Biochemist: The target is a NAC domain-containing protein from Carya illinoinensis, with this sequence: MYEEYCVLRFCPTDKELVECYLKRKISNQPVPVSWIVSANIYRHKPEFLSKVFKDYGETEWYFFTPRDRKYPNGTHPSRSTDGGYWKATGVDKSTESHGEHIGFKKSLVFYRGKPPKGVKTNWIMYEFTVKDPPQNKRDANDMRLDDWVLCRVKNKIDKSPKTRTEVDVDNENFDIVNDTENDTLWNLENAL

The starting minibinder is: MKISKENLEKILAVRESGKKKWRFTYPNGSEVLEKDSEESKEYLALLEDLEDGQLPLKIEPVE

Structural biologist: All structures and binding effects discussed here are computed, not measured.

Biochemist: The first design puts Glu38Asp + Tyr43Arg + Leu50Phe into the binder. What do the original residues touch?

Structural biologist: On the target, Glu38 lies near the like-charged Asp82, Tyr43 packs on Phe48 and hydrogen-bonds to Lys51, and Leu50 rests on Phe53. The combination is predicted to diminish binding sharply, leaving no reliable pose. Arginine may suit the target's Phe48 and Lys51 poorly, but no substitution is isolated. The starting binder remains the template.

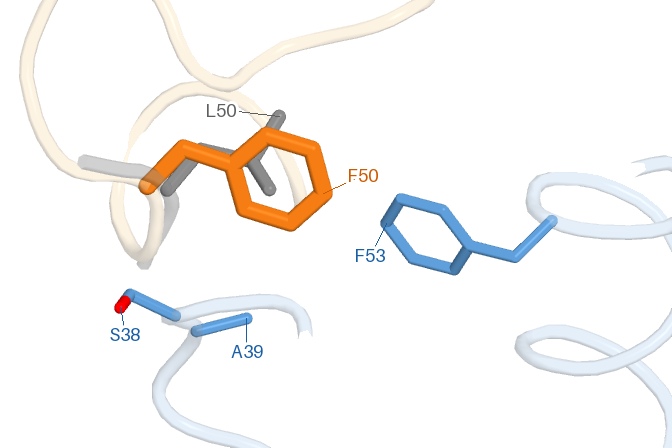
Leu50Phe near target Ser38, Ala39 and Phe53, with the old side chain gray, the new one orange and target residues blue. The close-ups each come from a single predicted structure, whose polar contacts are dashed; some don't hold up in repeat predictions, and the text doesn't count them.

Biochemist: What about Ala13Lys?

Structural biologist: Ala13, in the binder's first helix, has no steady target contact. Predicted binding is essentially unchanged. Lysine makes no lasting contact either, and the template stays.

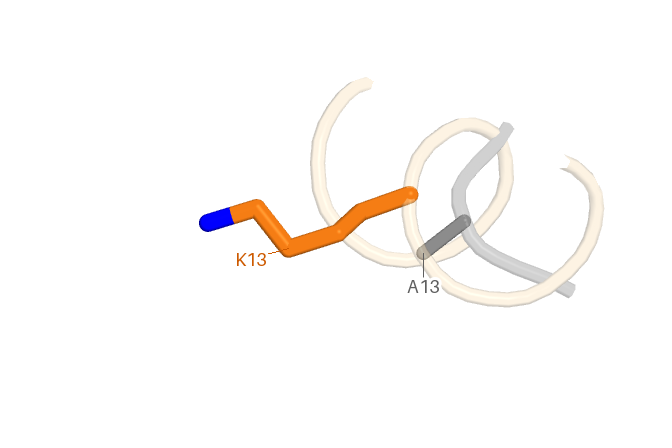
Ala13Lys, with the old binder overlaid on the new pose and no target residue close enough to draw.

Biochemist: And Glu51Asp?

Structural biologist: This loop glutamate forms a salt bridge with target Lys25, packs on target Ser38 and hydrogen-bonds to it, including backbone to backbone. Shortening it is predicted to diminish binding, so the template stands. The pose becomes uncertain; aspartate probably keeps the charge without the necessary reach.

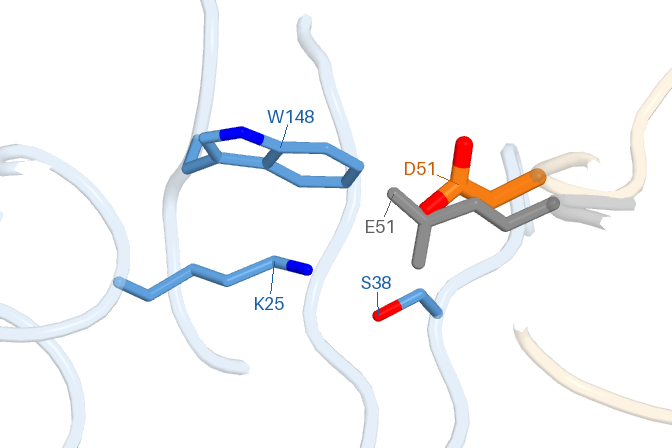
Glu51Asp with target Lys25, Ser38 and Trp148.

Biochemist: How does Leu55Gly fare?

Structural biologist: Leu55, also in a loop, packs against target Val52 and Phe53. Glycine is predicted to boost binding and enters the template. It only grazes target Phe53 and Tyr56, but binder Pro56 now packs on both, while binder Gln54 loses its hydrogen bond to Tyr56. Added flexibility may let the proline settle there.

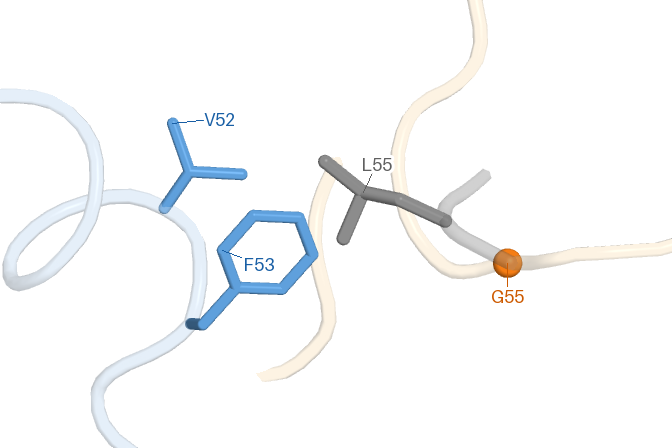
Leu55Gly beside target Val52 and Phe53.

Biochemist: Next is Asp49Ser + Asp52Pro + Gly55Leu.

Structural biologist: Asp49, in the second helix, contacts target Asn40 and His44 and forms a salt bridge with Arg43. Asp52 has no steady partner, and Gly55 has only those light contacts. Together the substitutions are predicted to boost binding, giving a new template. Ser49 packs on target Ala39 and Asn40 and hydrogen-bonds to the Asn40 backbone. Leu55 regains its former packing, Pro52 makes no steady contact, and binder Glu42 gains contacts with target His44 and the Lys45 backbone. Serine may fit more snugly and proline may stiffen the loop, but their contributions cannot be separated.

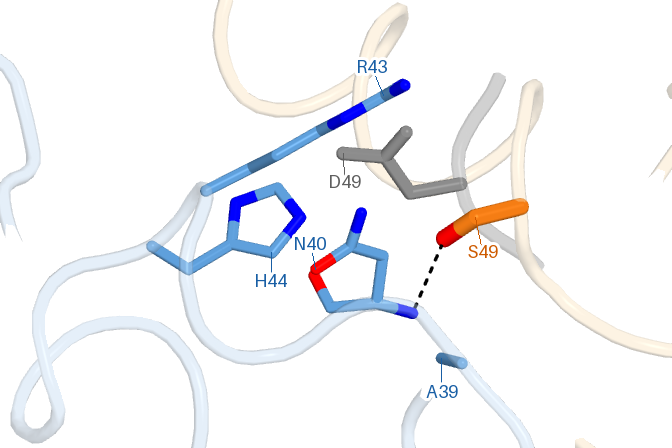
Asp49Ser among target Ala39, Asn40, Arg43 and His44.

Biochemist: What happens with Glu42Val?

Structural biologist: Glu42 packs on target His44 and Phe48 and hydrogen-bonds to the Lys45 backbone. Valine is predicted to diminish binding greatly and is dropped. No dependable pose emerges. A short, branched side chain cannot supply that hydrogen bond and may also weaken the helix.

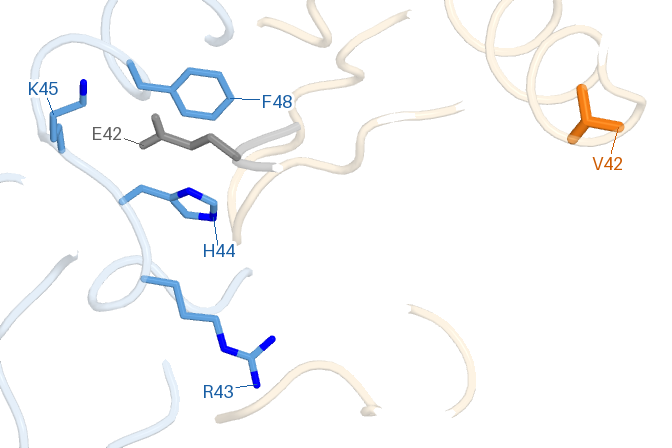
Glu42Val overlaid on the earlier pose, with target Arg43, His44, Lys45 and Phe48.

Biochemist: And Glu31Asn + Glu38Lys + Glu51Lys?

Structural biologist: Glu31, on the binder's second strand, pairs with target Lys51. Glu38 is near target Asp82, and Glu51 holds target Lys25 and Ser38. This set is predicted to diminish binding severely, with no settled pose, and is discarded. Removing the acids from two salt bridges, and facing target Lys25 with another lysine, probably outweighs any relief near Asp82.

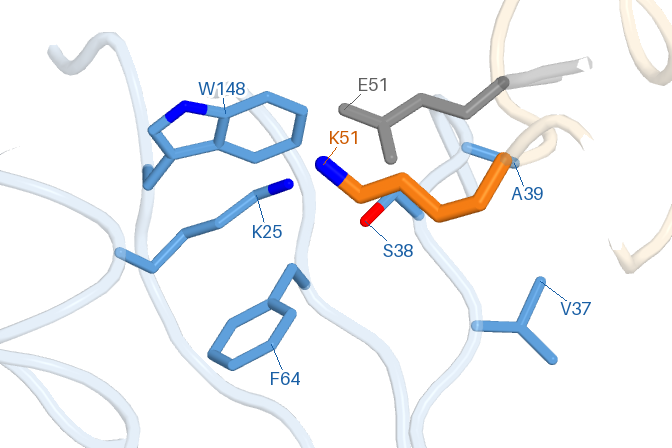
Glu51Lys overlaid on the earlier pose, with target Lys25, Val37, Ser38, Ala39, Phe64 and Trp148.

Biochemist: What does Lys19Phe do?

Structural biologist: Lys19 sits in a loop without steady target contact. The substitution is predicted to boost binding and joins the template. Phenylalanine has no steady partner either, so the contacts do not explain the gain.

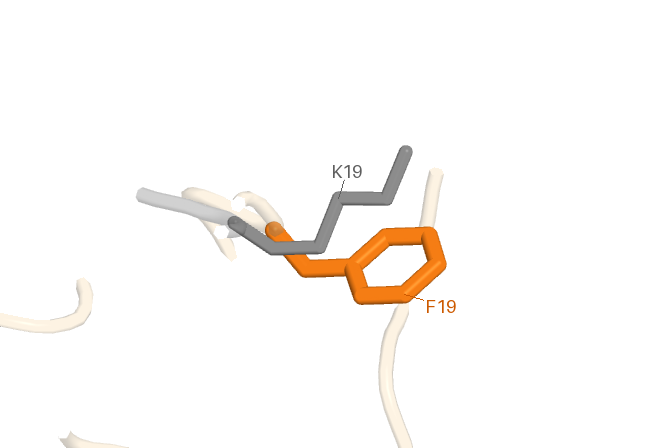
Lys19Phe, with no target residue near enough to show.

Biochemist: Now take Glu31Trp + Ser49Leu + Leu55Gly.

Structural biologist: On the target, Glu31 pairs with Lys51, Ser49 sits against Ala39 and Asn40, and Leu55 covers Val52 and Phe53. The design is predicted to diminish binding heavily, and the template is retained. The pose is unresolved. Glycine helped in an earlier template, so the lost salt bridge or crowding by Leu49 seems the likelier cause.

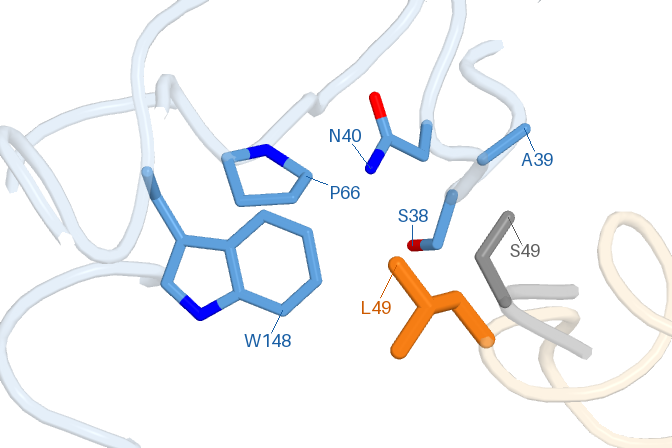
Ser49Leu with target Ser38, Ala39, Asn40, Pro66 and Trp148.

Biochemist: How about Glu31Gln + Glu42Pro + Glu51Asp?

Structural biologist: These glutamates form salt bridges with target Lys51, Lys45 and Lys25, respectively, alongside their other contacts. Replacing them is predicted to diminish binding steeply, so nothing carries forward. Gln31 still hydrogen-bonds to target Lys51, but Pro42 keeps only target Phe48, and Asp51 just brushes target Ser38. All three bridges disappear, and proline may distort the helix.

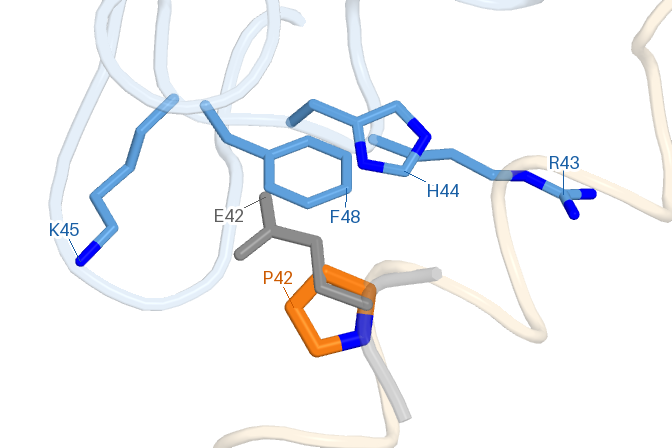
Glu42Pro near target Arg43, His44, Lys45 and Phe48.

Biochemist: And Glu31Ala + Glu38Asp + Glu51Gln?

Structural biologist: Again, the original residues face target Lys51, Asp82, and Lys25 with Ser38. The trio is predicted to diminish binding by a wide margin, leaving the template in place. Ala31 and Asp38 have no steady contacts. Gln51 keeps the backbone bond and packing with target Ser38 but loses Lys25. Binder Glu39 picks up target Lys51, apparently without compensating. Charge may matter at position 51 as well as length.

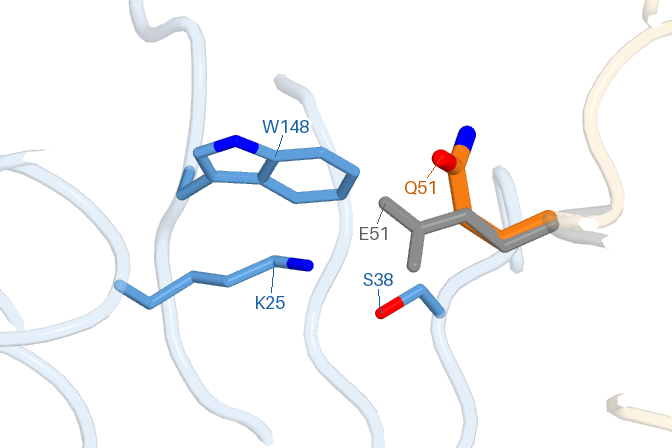
Glu51Gln with target Lys25, Ser38 and Trp148.

Biochemist: What comes of Ala13Lys + Trp22Phe + Asn28Leu?

Structural biologist: Ala13 and the strand residue Trp22 lack steady target contacts. Asn28, in a loop, packs on target Lys54 and hydrogen-bonds to Asp55. The design is predicted to boost binding and becomes the template. Leu28 packs on both those residues, and binder Pro27 now meets Asp55 too, while Lys13 and Phe22 make no steady contact. Ala13Lys was neutral alone earlier, so broader loop packing is a plausible reason, though Phe22 could contribute indirectly.

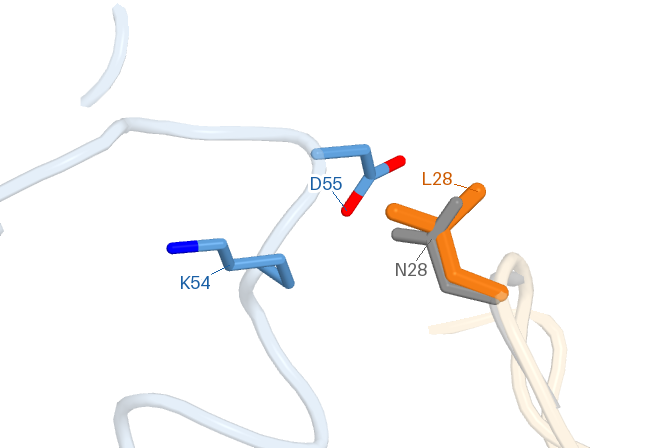
Asn28Leu beside target Lys54 and Asp55.

Biochemist: Consider Glu42Gln + Gln54Asp + Leu55Ala.

Structural biologist: Glu42 engages target His44, Lys45 and Phe48. Gln54 hydrogen-bonds to the backbone of target Ile36 and Ser38 and also contacts Val37 and Tyr56, while Leu55 packs on target Val52 and Phe53. These changes are predicted to diminish binding and are not kept. On the target, Gln42 loses Lys45, Asp54 loses Ile36, and Ala55 trades Val52 for Tyr56. Several small losses may add up.

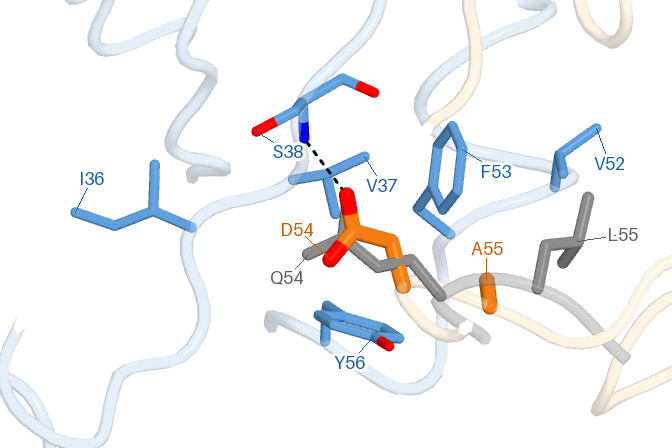
Gln54Asp + Leu55Ala with target Ile36, Val37, Ser38, Val52, Phe53 and Tyr56.

Biochemist: What about Ala45Gly?

Structural biologist: Ala45, in the second helix, only skims target His44. Glycine is predicted to leave binding much as it is, so the template holds. The faint contact persists, suggesting the methyl group adds little.

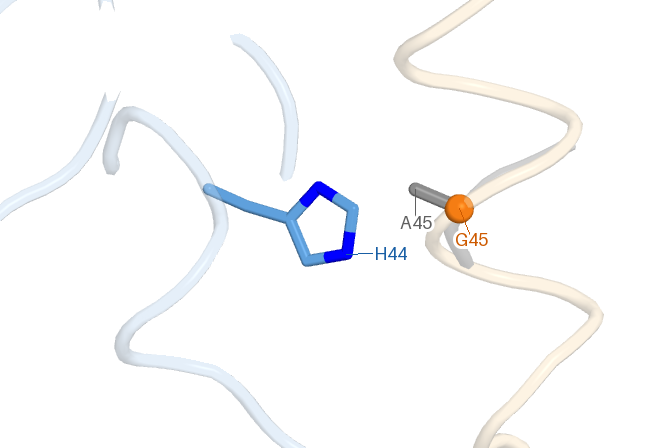
Ala45Gly next to target His44.

Biochemist: And Met1Val?

Structural biologist: The binder's first residue lightly touches target Arg144. No appreciable change in binding is predicted, and methionine stays. Valine packs on target Trp148 instead, perhaps an even trade at the interface's edge.

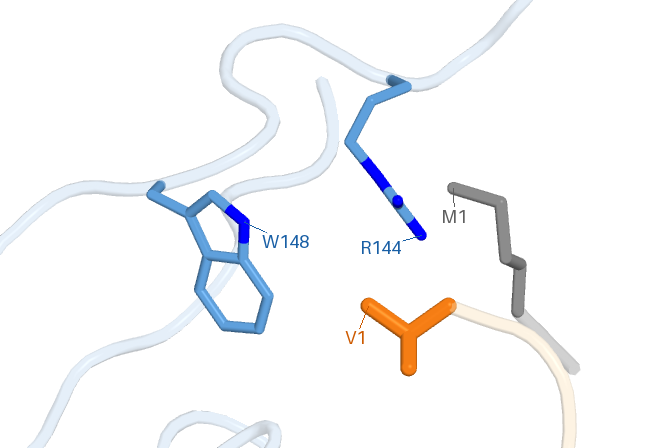
Met1Val with target Arg144 and Trp148.

Biochemist: How does Tyr26Glu + Tyr43Leu + Leu55Val turn out?

Structural biologist: All three original residues pack on target Val52. Tyr26, on the first strand, also meets target Lys51, Tyr43 meets Phe48, and Leu55 meets Phe53. The combination is predicted to diminish binding drastically and is set aside. Glu26 scarcely reaches its partners, Leu43 keeps only Phe48, and Val55 shifts to Phe53 and Tyr56. Binder Glu42 also loses contacts. Although binder Leu46 picks up Val52, the smaller side chains probably cover this target helix less well.

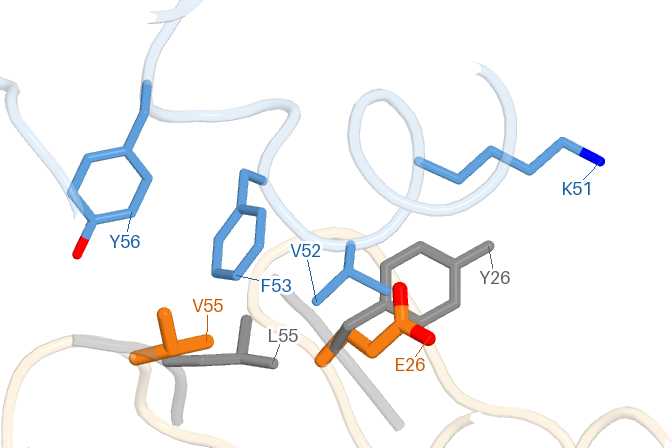
Leu55Val + Tyr26Glu with target Lys51, Val52, Phe53 and Tyr56.

Biochemist: Which design is best overall?

Structural biologist: The template carrying Ala13Lys + Lys19Phe + Trp22Phe + Asn28Leu + Asp49Ser + Asp52Pro. It has a confidently modelled interface and is predicted to bind far better than the starting binder. Its sequence is: MKISKENLEKILKVRESGFKKFRFTYPLGSEVLEKDSEESKEYLALLESLEPGQLPLKIEPVE

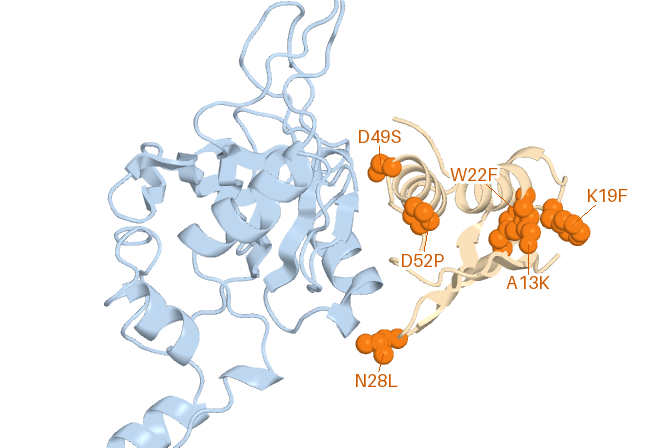
The final complex, with the target pale blue, the binder pale orange and side chains that differ from the start as orange spheres.

Biochemist: What does this target want from a binder?

Structural biologist: The predictions favor nonpolar packing flanked by long acidic side chains. Binder Tyr26, Tyr43, Leu46, Leu50 and Leu55 cover the target's Phe48, Val52 and Phe53, although position 55 also accepted glycine in one setting. Binder Glu31, Glu42 and Glu51 pair with target Lys51, Lys45 and Lys25; single substitutions support the importance of Glu42 and Glu51. The best design also has a small polar residue at 49, leucine at 28 against target Lys54 and Asp55, and glutamine at 54 reaching the target backbone.

The predictions argue against shortening, neutralizing or reversing those glutamates. Replacing the tyrosines or putting leucine at 49 also looks unfavorable, though those substitutions appear only in combinations.